The starting design is a nanobody, modeled against a PqqD family protein from Bacillus.

Target: MTKYIRNPFVNSRVINNKFYISNHKQGYELNEVSKEIWVLLKNPTSINDITHYIIEEFDGDKDEISKDIEDFIIQLHSKELVDKV

Starting nanobody: QVQLQESGGGLVQPGGSLRLSCAASGRSISDFSASWFRQAPGKEREFVAVAPPSKLIKFYADSVQGRFTVSRDDAKNTVYLQMNSLKPEDTAVYYCAIGEKTSESDERYYWGQGTQVTVSS

Structure prediction before any mutation:
């Protein structure tokens, strides 16, 4: 099962009470849910495991959450913010 | 067909704030990425920020990160750009854009007419 881990050269910071991650090109603002996912990606984690964790922590439609998480991870990977392992 | 109308531009002093609005009509924008671009005199149009349909992530040019916030209100079919700590180099015409994916590798953009932001003492 494909796992993802955050790129070690991506920095994070809080500016005006908003959470950002950045590489040398762009900054990315994360919300409460995606910040939690970013914390999980400190270790190799599959999309299924991420989805399971988030569904337990937050209210919402399981199918919508699962699709949003998959799209989010694909976006992070396309921007080189995470690596496949 | 999407039509976009920007508002909220103007003259502001360095360190000041402005909030731009982009009202969309003709179609709901809830499934599309909503973006802001800007063009300063004598320069090419450059990316500022994007709010994808998902609320999990927003993208910013490095030059505006931490100062600008893009947001969207899909119920009002409207996109916003909150600009804080404005600098003279932020002076530009600001454009709202909506990207519609037409194939796996293709996108159609709808553009507004732009609103002028001028930052000067």
């Amino acid at each position: 099962m494909t796992k993802y881990i955050r790129n070690p050269f991506v920095n994070s910071r809080v500016i005006n009470n908003k959470f950002y991650i950045s590489n040398h090109k762009q900054g990315y603002e994360l919300n409460e849910v995606s910040k939690e996912i970013w914390v999980l990606l400190k270790n190799p984690t599959s999309i299924n495991d991420i989805t399971h964790y988030i569904i337990e922590e937050f209210d919402g439609d399981k199918d919508e959450i699962s699709k949003d998480i998959e799209d989010f991870i694909i976006q992070l990977h396309s921007k080189e913010l995470v690596d496949k392992v | 067909q999407v039509q976009l109308q920007e508002s909220g531009g103007g003259l502001v002093q360095p360190g000041g704030s402005l909030r731009l609005s982009c009202a969309a009509s003709g179609r709901s924008i809830s499934d599309f990425s909503a973006s802001w671009f800007r063009q300063a005199p004598g320069k090419e149009r450059e990316f500022v920020a994007v709010a994808p349909p998902s609320k999990l992530i927003k993208f910013y040019a490095d030059s505006v990160q931490g100062r600008f916030t893009v947001s969207r209100d899909d119920a009002k079919n409207t996109v916003y750009l909150q600009m804080n700590s404005l600098k003279p180099e932020d002076t530009a015409v600001y454009y709202c854009a909506i990207g519609e994916k037409t194939s796996e590798s293709d996108e159609r953009y709808y553009w507004g007419q732009g609103t002028q932001v001028t930052v000067s003492s």

Residues are numbered sequentially along each chain, without an antibody numbering scheme. The complexes are computer models, and every binding outcome is a prediction drawn from them.

The nanobody leans on CDR2. Its L56 rests against the target's helical V33, S34, D68 and F72, and its I57 against Y28, L30 and F72. The backbones of binder K55, L56, K58 and Y60 hydrogen-bond to target N31, S34, E29 and G27, respectively. Binder F59 covers the target's Y28, Q75 and K79, while framework residues Y60 and Q65 meet target Y20.

## Variant 1

P52->I/L56->D is predicted to be very harmful. No reliable pose emerges. Binder P52 only grazes target Q75, but L56 fills a largely nonpolar patch, where aspartate would plausibly bury a charge beside the target's acidic D68.

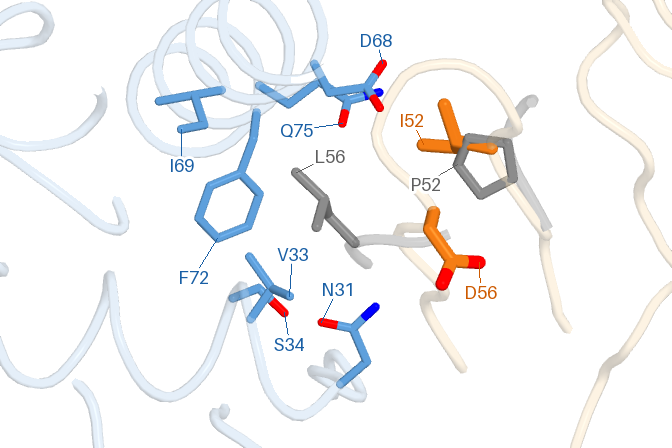
P52->I/L56->D laid onto the earlier pose near target V33, D68 and F72, with old side chains gray, new ones orange and target residues blue. Each close-up shows one of several predicted models, with close polar atoms joined by dashes; only those that persist from model to model count as bonds in the text.

## Variant 2

S54->G/I57->V, also made from the start, is predicted to be harmful. Its placement is uncertain. Valine offers less surface to target Y28, L30 and F72, and glycine may loosen the loop near target D68; either could be responsible.

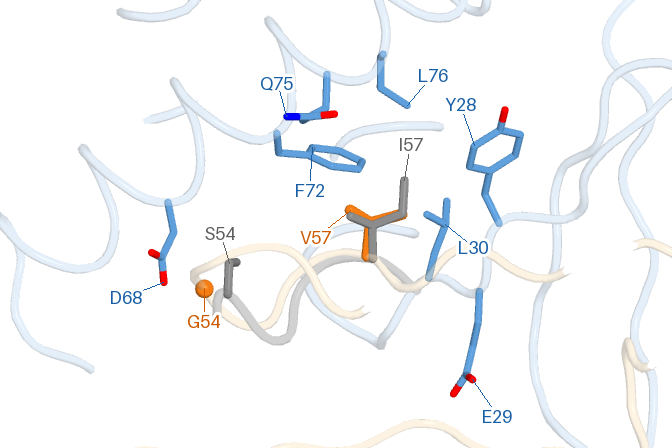
S54->G/I57->V with target Y28, L30, D68 and F72.

## Variant 3

For P52->G/L56->F, the predicted effect is severely harmful. The model cannot settle on a pose. Phenylalanine keeps position 56 hydrophobic, but its ring may fit poorly between target V33 and F72, and glycine removes proline's restraint on the backbone.

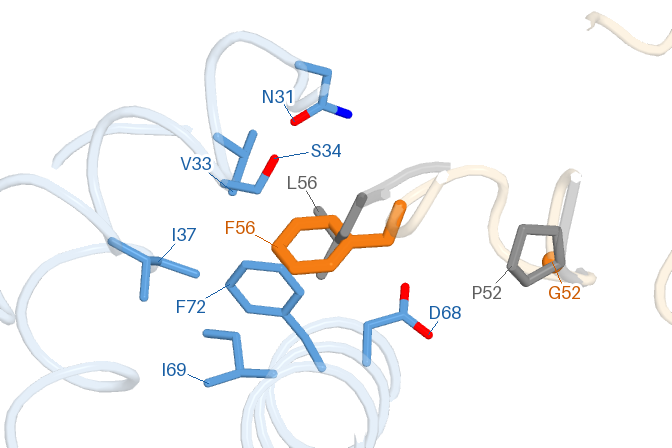
P52->G/L56->F laid onto the earlier pose beside target V33, S34 and F72.

## Variant 4

S54->D/K58->I is predicted to do great harm. Without a dependable pose, the reasons are conjecture: aspartate could repel target D68, and isoleucine removes a positive charge next to target E29.

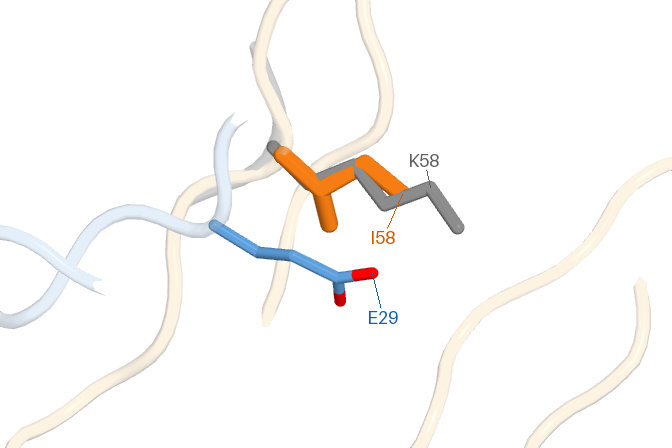
K58->I beside target E29.

## Variant 5

The pair L56->N/F59->L is predicted to be strongly harmful. No convincing complex forms. Asparagine brings a polar amide to target V33 and F72, while leucine gives up the aromatic ring that lies against target Y28. Both could weaken the packing.

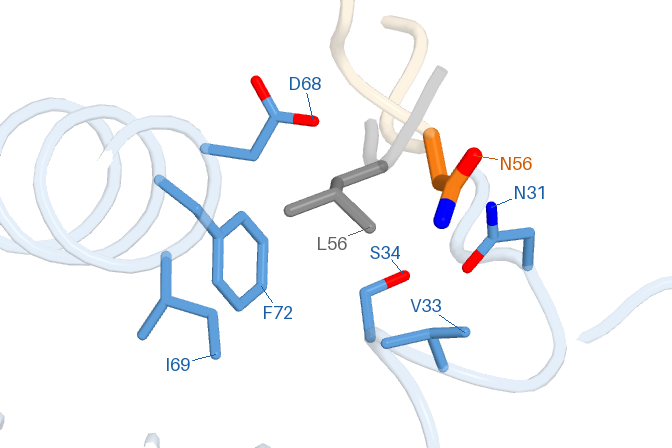
L56->N laid onto the earlier pose near target V33, S34 and F72.

## Variant 6

With L56->H/I57->W, the prediction is a very harmful change. The pose is unresolved. Both aliphatic side chains touching target F72 become rigid rings, which may be too bulky or wrongly shaped for this surface.

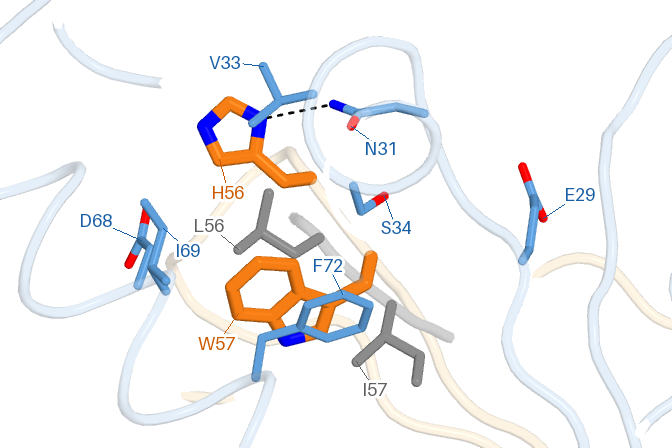
L56->H/I57->W with target E29, V33 and F72.

## Variant 7

S54->N/L56->M is predicted to be helpful, and becomes the current lead. Where serine only brushed target D68, N54 packs against it and hydrogen-bonds to its backbone and to target D71. M56 keeps leucine's contacts and also reaches target I37 and I69.

An amide can donate hydrogen bonds without adding negative charge, and a flexible, unbranched methionine can extend farther between the helices. Either or both may account for the gain.

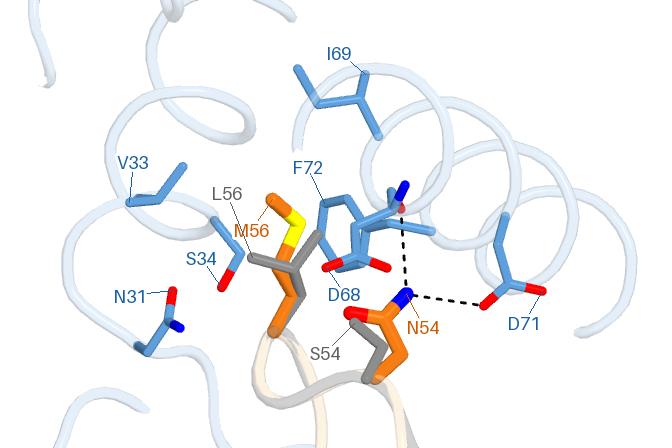
S54->N/L56->M with target V33, D68, I69, D71 and F72.

## Variant 8

Applied to this new lead, M56->A/F59->Y is predicted to be highly harmful. It yields no trustworthy pose. Alanine would leave most of methionine's space empty, a likely cost, though the hydroxyl added near target Y28 may also matter.

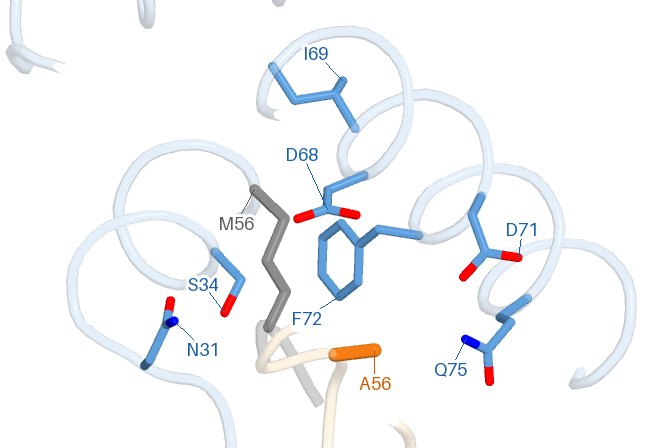
M56->A laid onto the earlier pose near target S34, I69 and F72.

## Variant 9

K55->G/M56->L is predicted to be very harmful. G55 retains the backbone hydrogen bond to target N31, but leucine no longer reaches target I37 or I69. Binder Q65 also loses its packing on target G27. Shallower packing and a more mobile loop may both contribute.

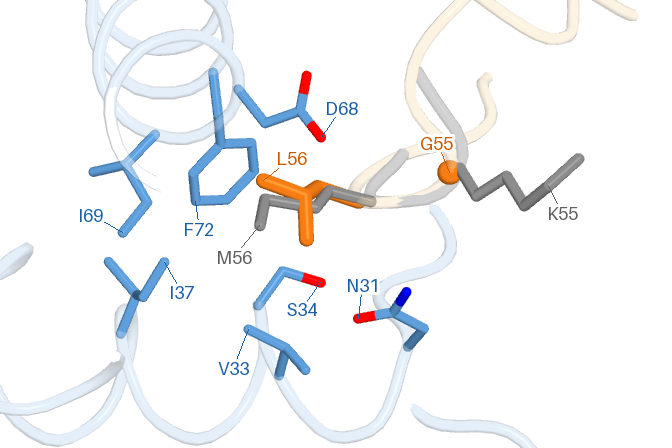
K55->G/M56->L with target N31, I37, I69 and F72.

## Variant 10

The models predict N54->T/M56->L to be harmful. Threonine merely skims target D68 and Q75, losing asparagine's hydrogen bonds. Leucine touches target I69 this time but still misses I37. The result supports the N54 and M56 pairing without separating their contributions.

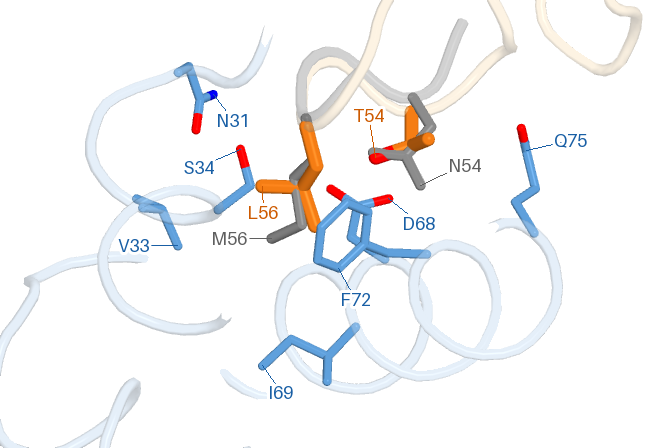
N54->T/M56->L with target D68, I69, F72 and Q75.

## Variant 11

K58->Q/F59->N is predicted to be harmful. Q58 keeps the backbone pairing with target E29 and trades packing on it for another hydrogen bond. N59 still touches target Y28 and now packs against and hydrogen-bonds to Q26, while binder Q65 loses its packing on target G27. The new polar contacts apparently do not repay the loss of a charge and an aromatic ring.

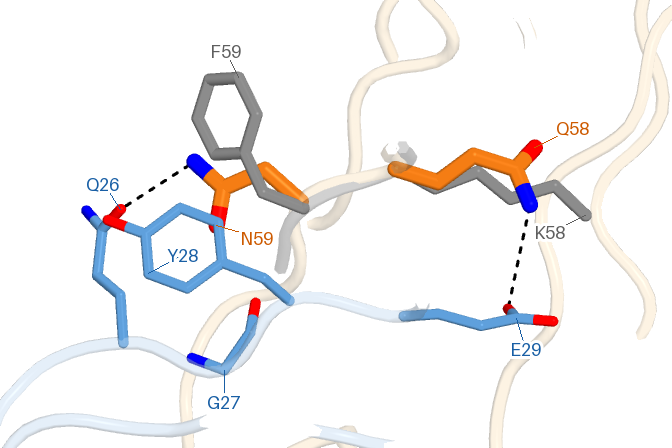
K58->Q/F59->N with target Q26, Y28 and E29.

## Variant 12

In CDR3, E104->P/Y109->D is predicted to be helpful. This variant takes over as the current lead, keeping N54 and M56. Neither original residue touches the target consistently; P104 only grazes target Q26, and D109 makes no lasting contact. The contacts do not explain the gain, though proline might steady the loop.

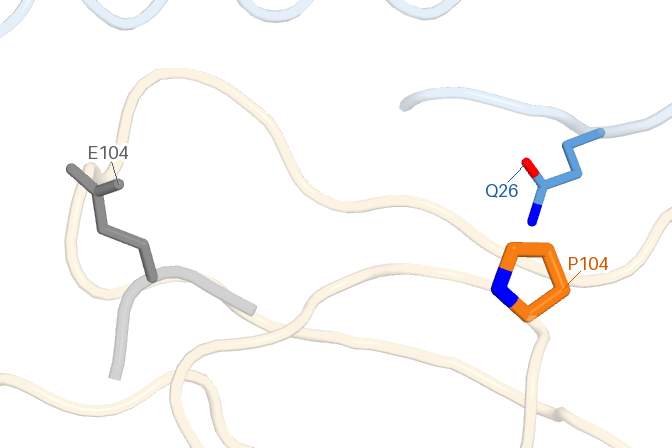
E104->P near target Q26, with the old binder laid onto the new pose.

## Variant 13

M56->F/I57->P, built on that lead, is predicted to be severely harmful. No clear pose is found. A rigid ring replaces the methionine reaching target I37 and I69. Proline may also distort the backbone and shrink the contact with target Y28, L30 and F72.

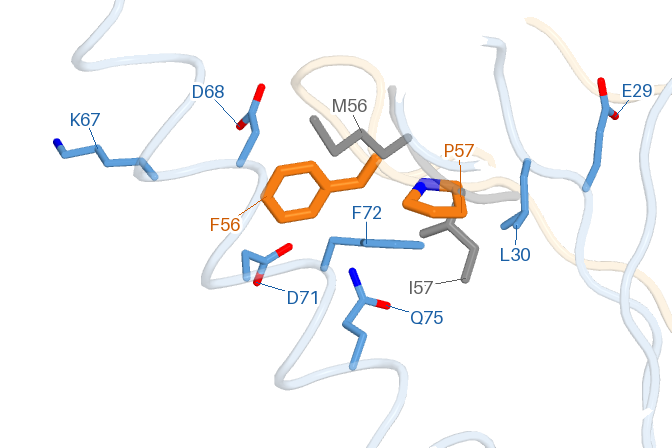
M56->F/I57->P laid onto the earlier pose near target L30, D68 and F72.

## Variant 14

For K55->G/D106->F, the prediction is strongly harmful. The backbone bond from position 55 to target N31 survives. Binder D106 has no steady partner, and phenylalanine there just brushes target K79. These small contact changes leave the size of the loss unexplained.

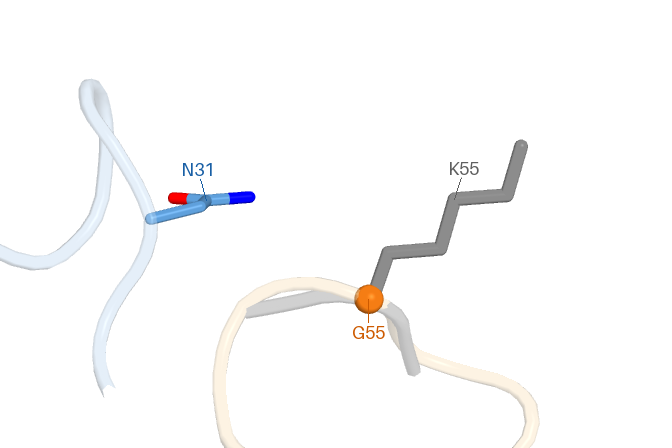
K55->G beside target N31.

## Variant 15

K55->G/R108->Y is predicted to be harmful. The bond to target N31 persists, and neither arginine nor tyrosine at 108 engages the target steadily. Both edits remove a positive charge, which could matter against a site bearing several acidic residues.

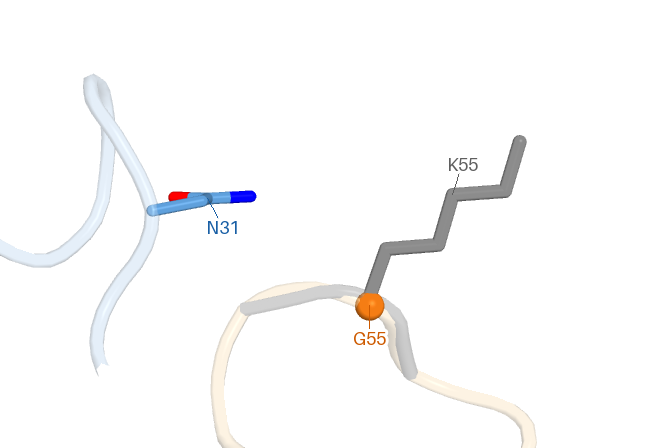
K55->G with target N31.

## Variant 16

The combination N54->K/K58->H is predicted to be very harmful. The model gives no credible pose. Lysine might seem suited to target D68 and D71, but it may be too long to reproduce asparagine's hydrogen bonds. Histidine, meanwhile, is mostly uncharged beside target E29.

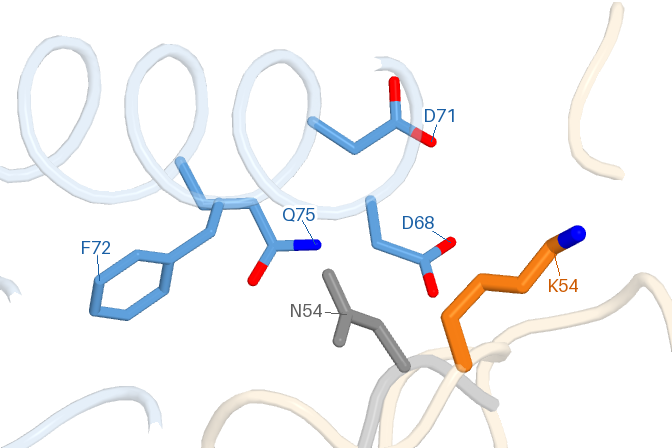
N54->K near target D68, D71 and F72.

## Variant 17

K55->G/T102->I is predicted to do serious harm. Position 55 still bonds to target N31, and isoleucine loses threonine's faint contact with target Q75. Every variant carrying G55 fares worse, which suggests that lysine contributes charge or loop stability, although that edit is never tested alone.

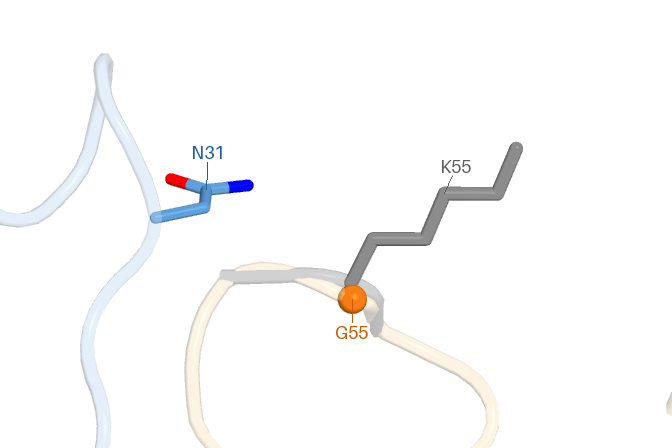
K55->G next to target N31.

## What the target favors

The best design overall is variant 12, carrying S54->N/L56->M/E104->P/Y109->D. It is predicted to bind much better than the start, with moderate confidence in the modeled interface.

Final nanobody: QVQLQESGGGLVQPGGSLRLSCAASGRSISDFSASWFRQAPGKEREFVAVAPPNKMIKFYADSVQGRFTVSRDDAKNTVYLQMNSLKPEDTAVYYCAIGEKTSPSDERDYWGQGTQVTVSS

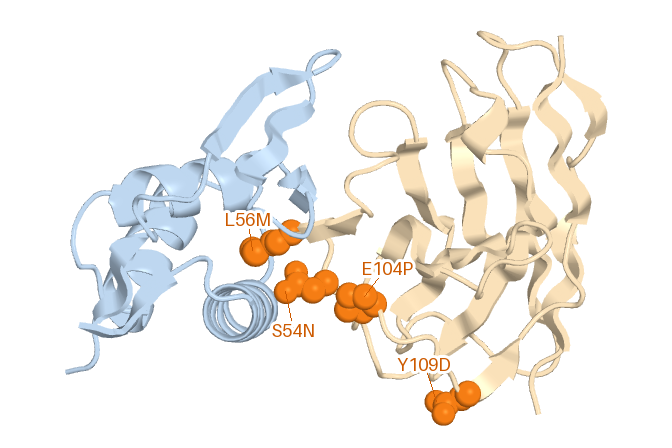
The final complex, with the target pale blue, the binder pale orange and side chains that differ from the start as orange spheres.

The predictions favor an interface carried by CDR2 and the adjoining framework. Binder position 56 suits a long, flexible hydrophobic side chain, with methionine reaching target I37 and I69 as well as V33 and F72. Position 54 suits asparagine, a neutral hydrogen-bond donor to target D68 and D71.

Around these, the models favor keeping I57 against target Y28, L30 and F72, the aromatic F59 against Y28 and K79, and lysines at 55 and 58, whose backbones bond to target N31 and E29. Binder Y60 and Q65 hold target Y20 and G27, though neither is varied. In CDR3, P104 and D109 are favored together despite little direct contact.

The predictions discourage small, polar or ring-bearing residues at 56, glycine at 55, charged residues at 54, and trading K58 and F59 for amides. Since all edits come in pairs, these preferences are inferences about each position.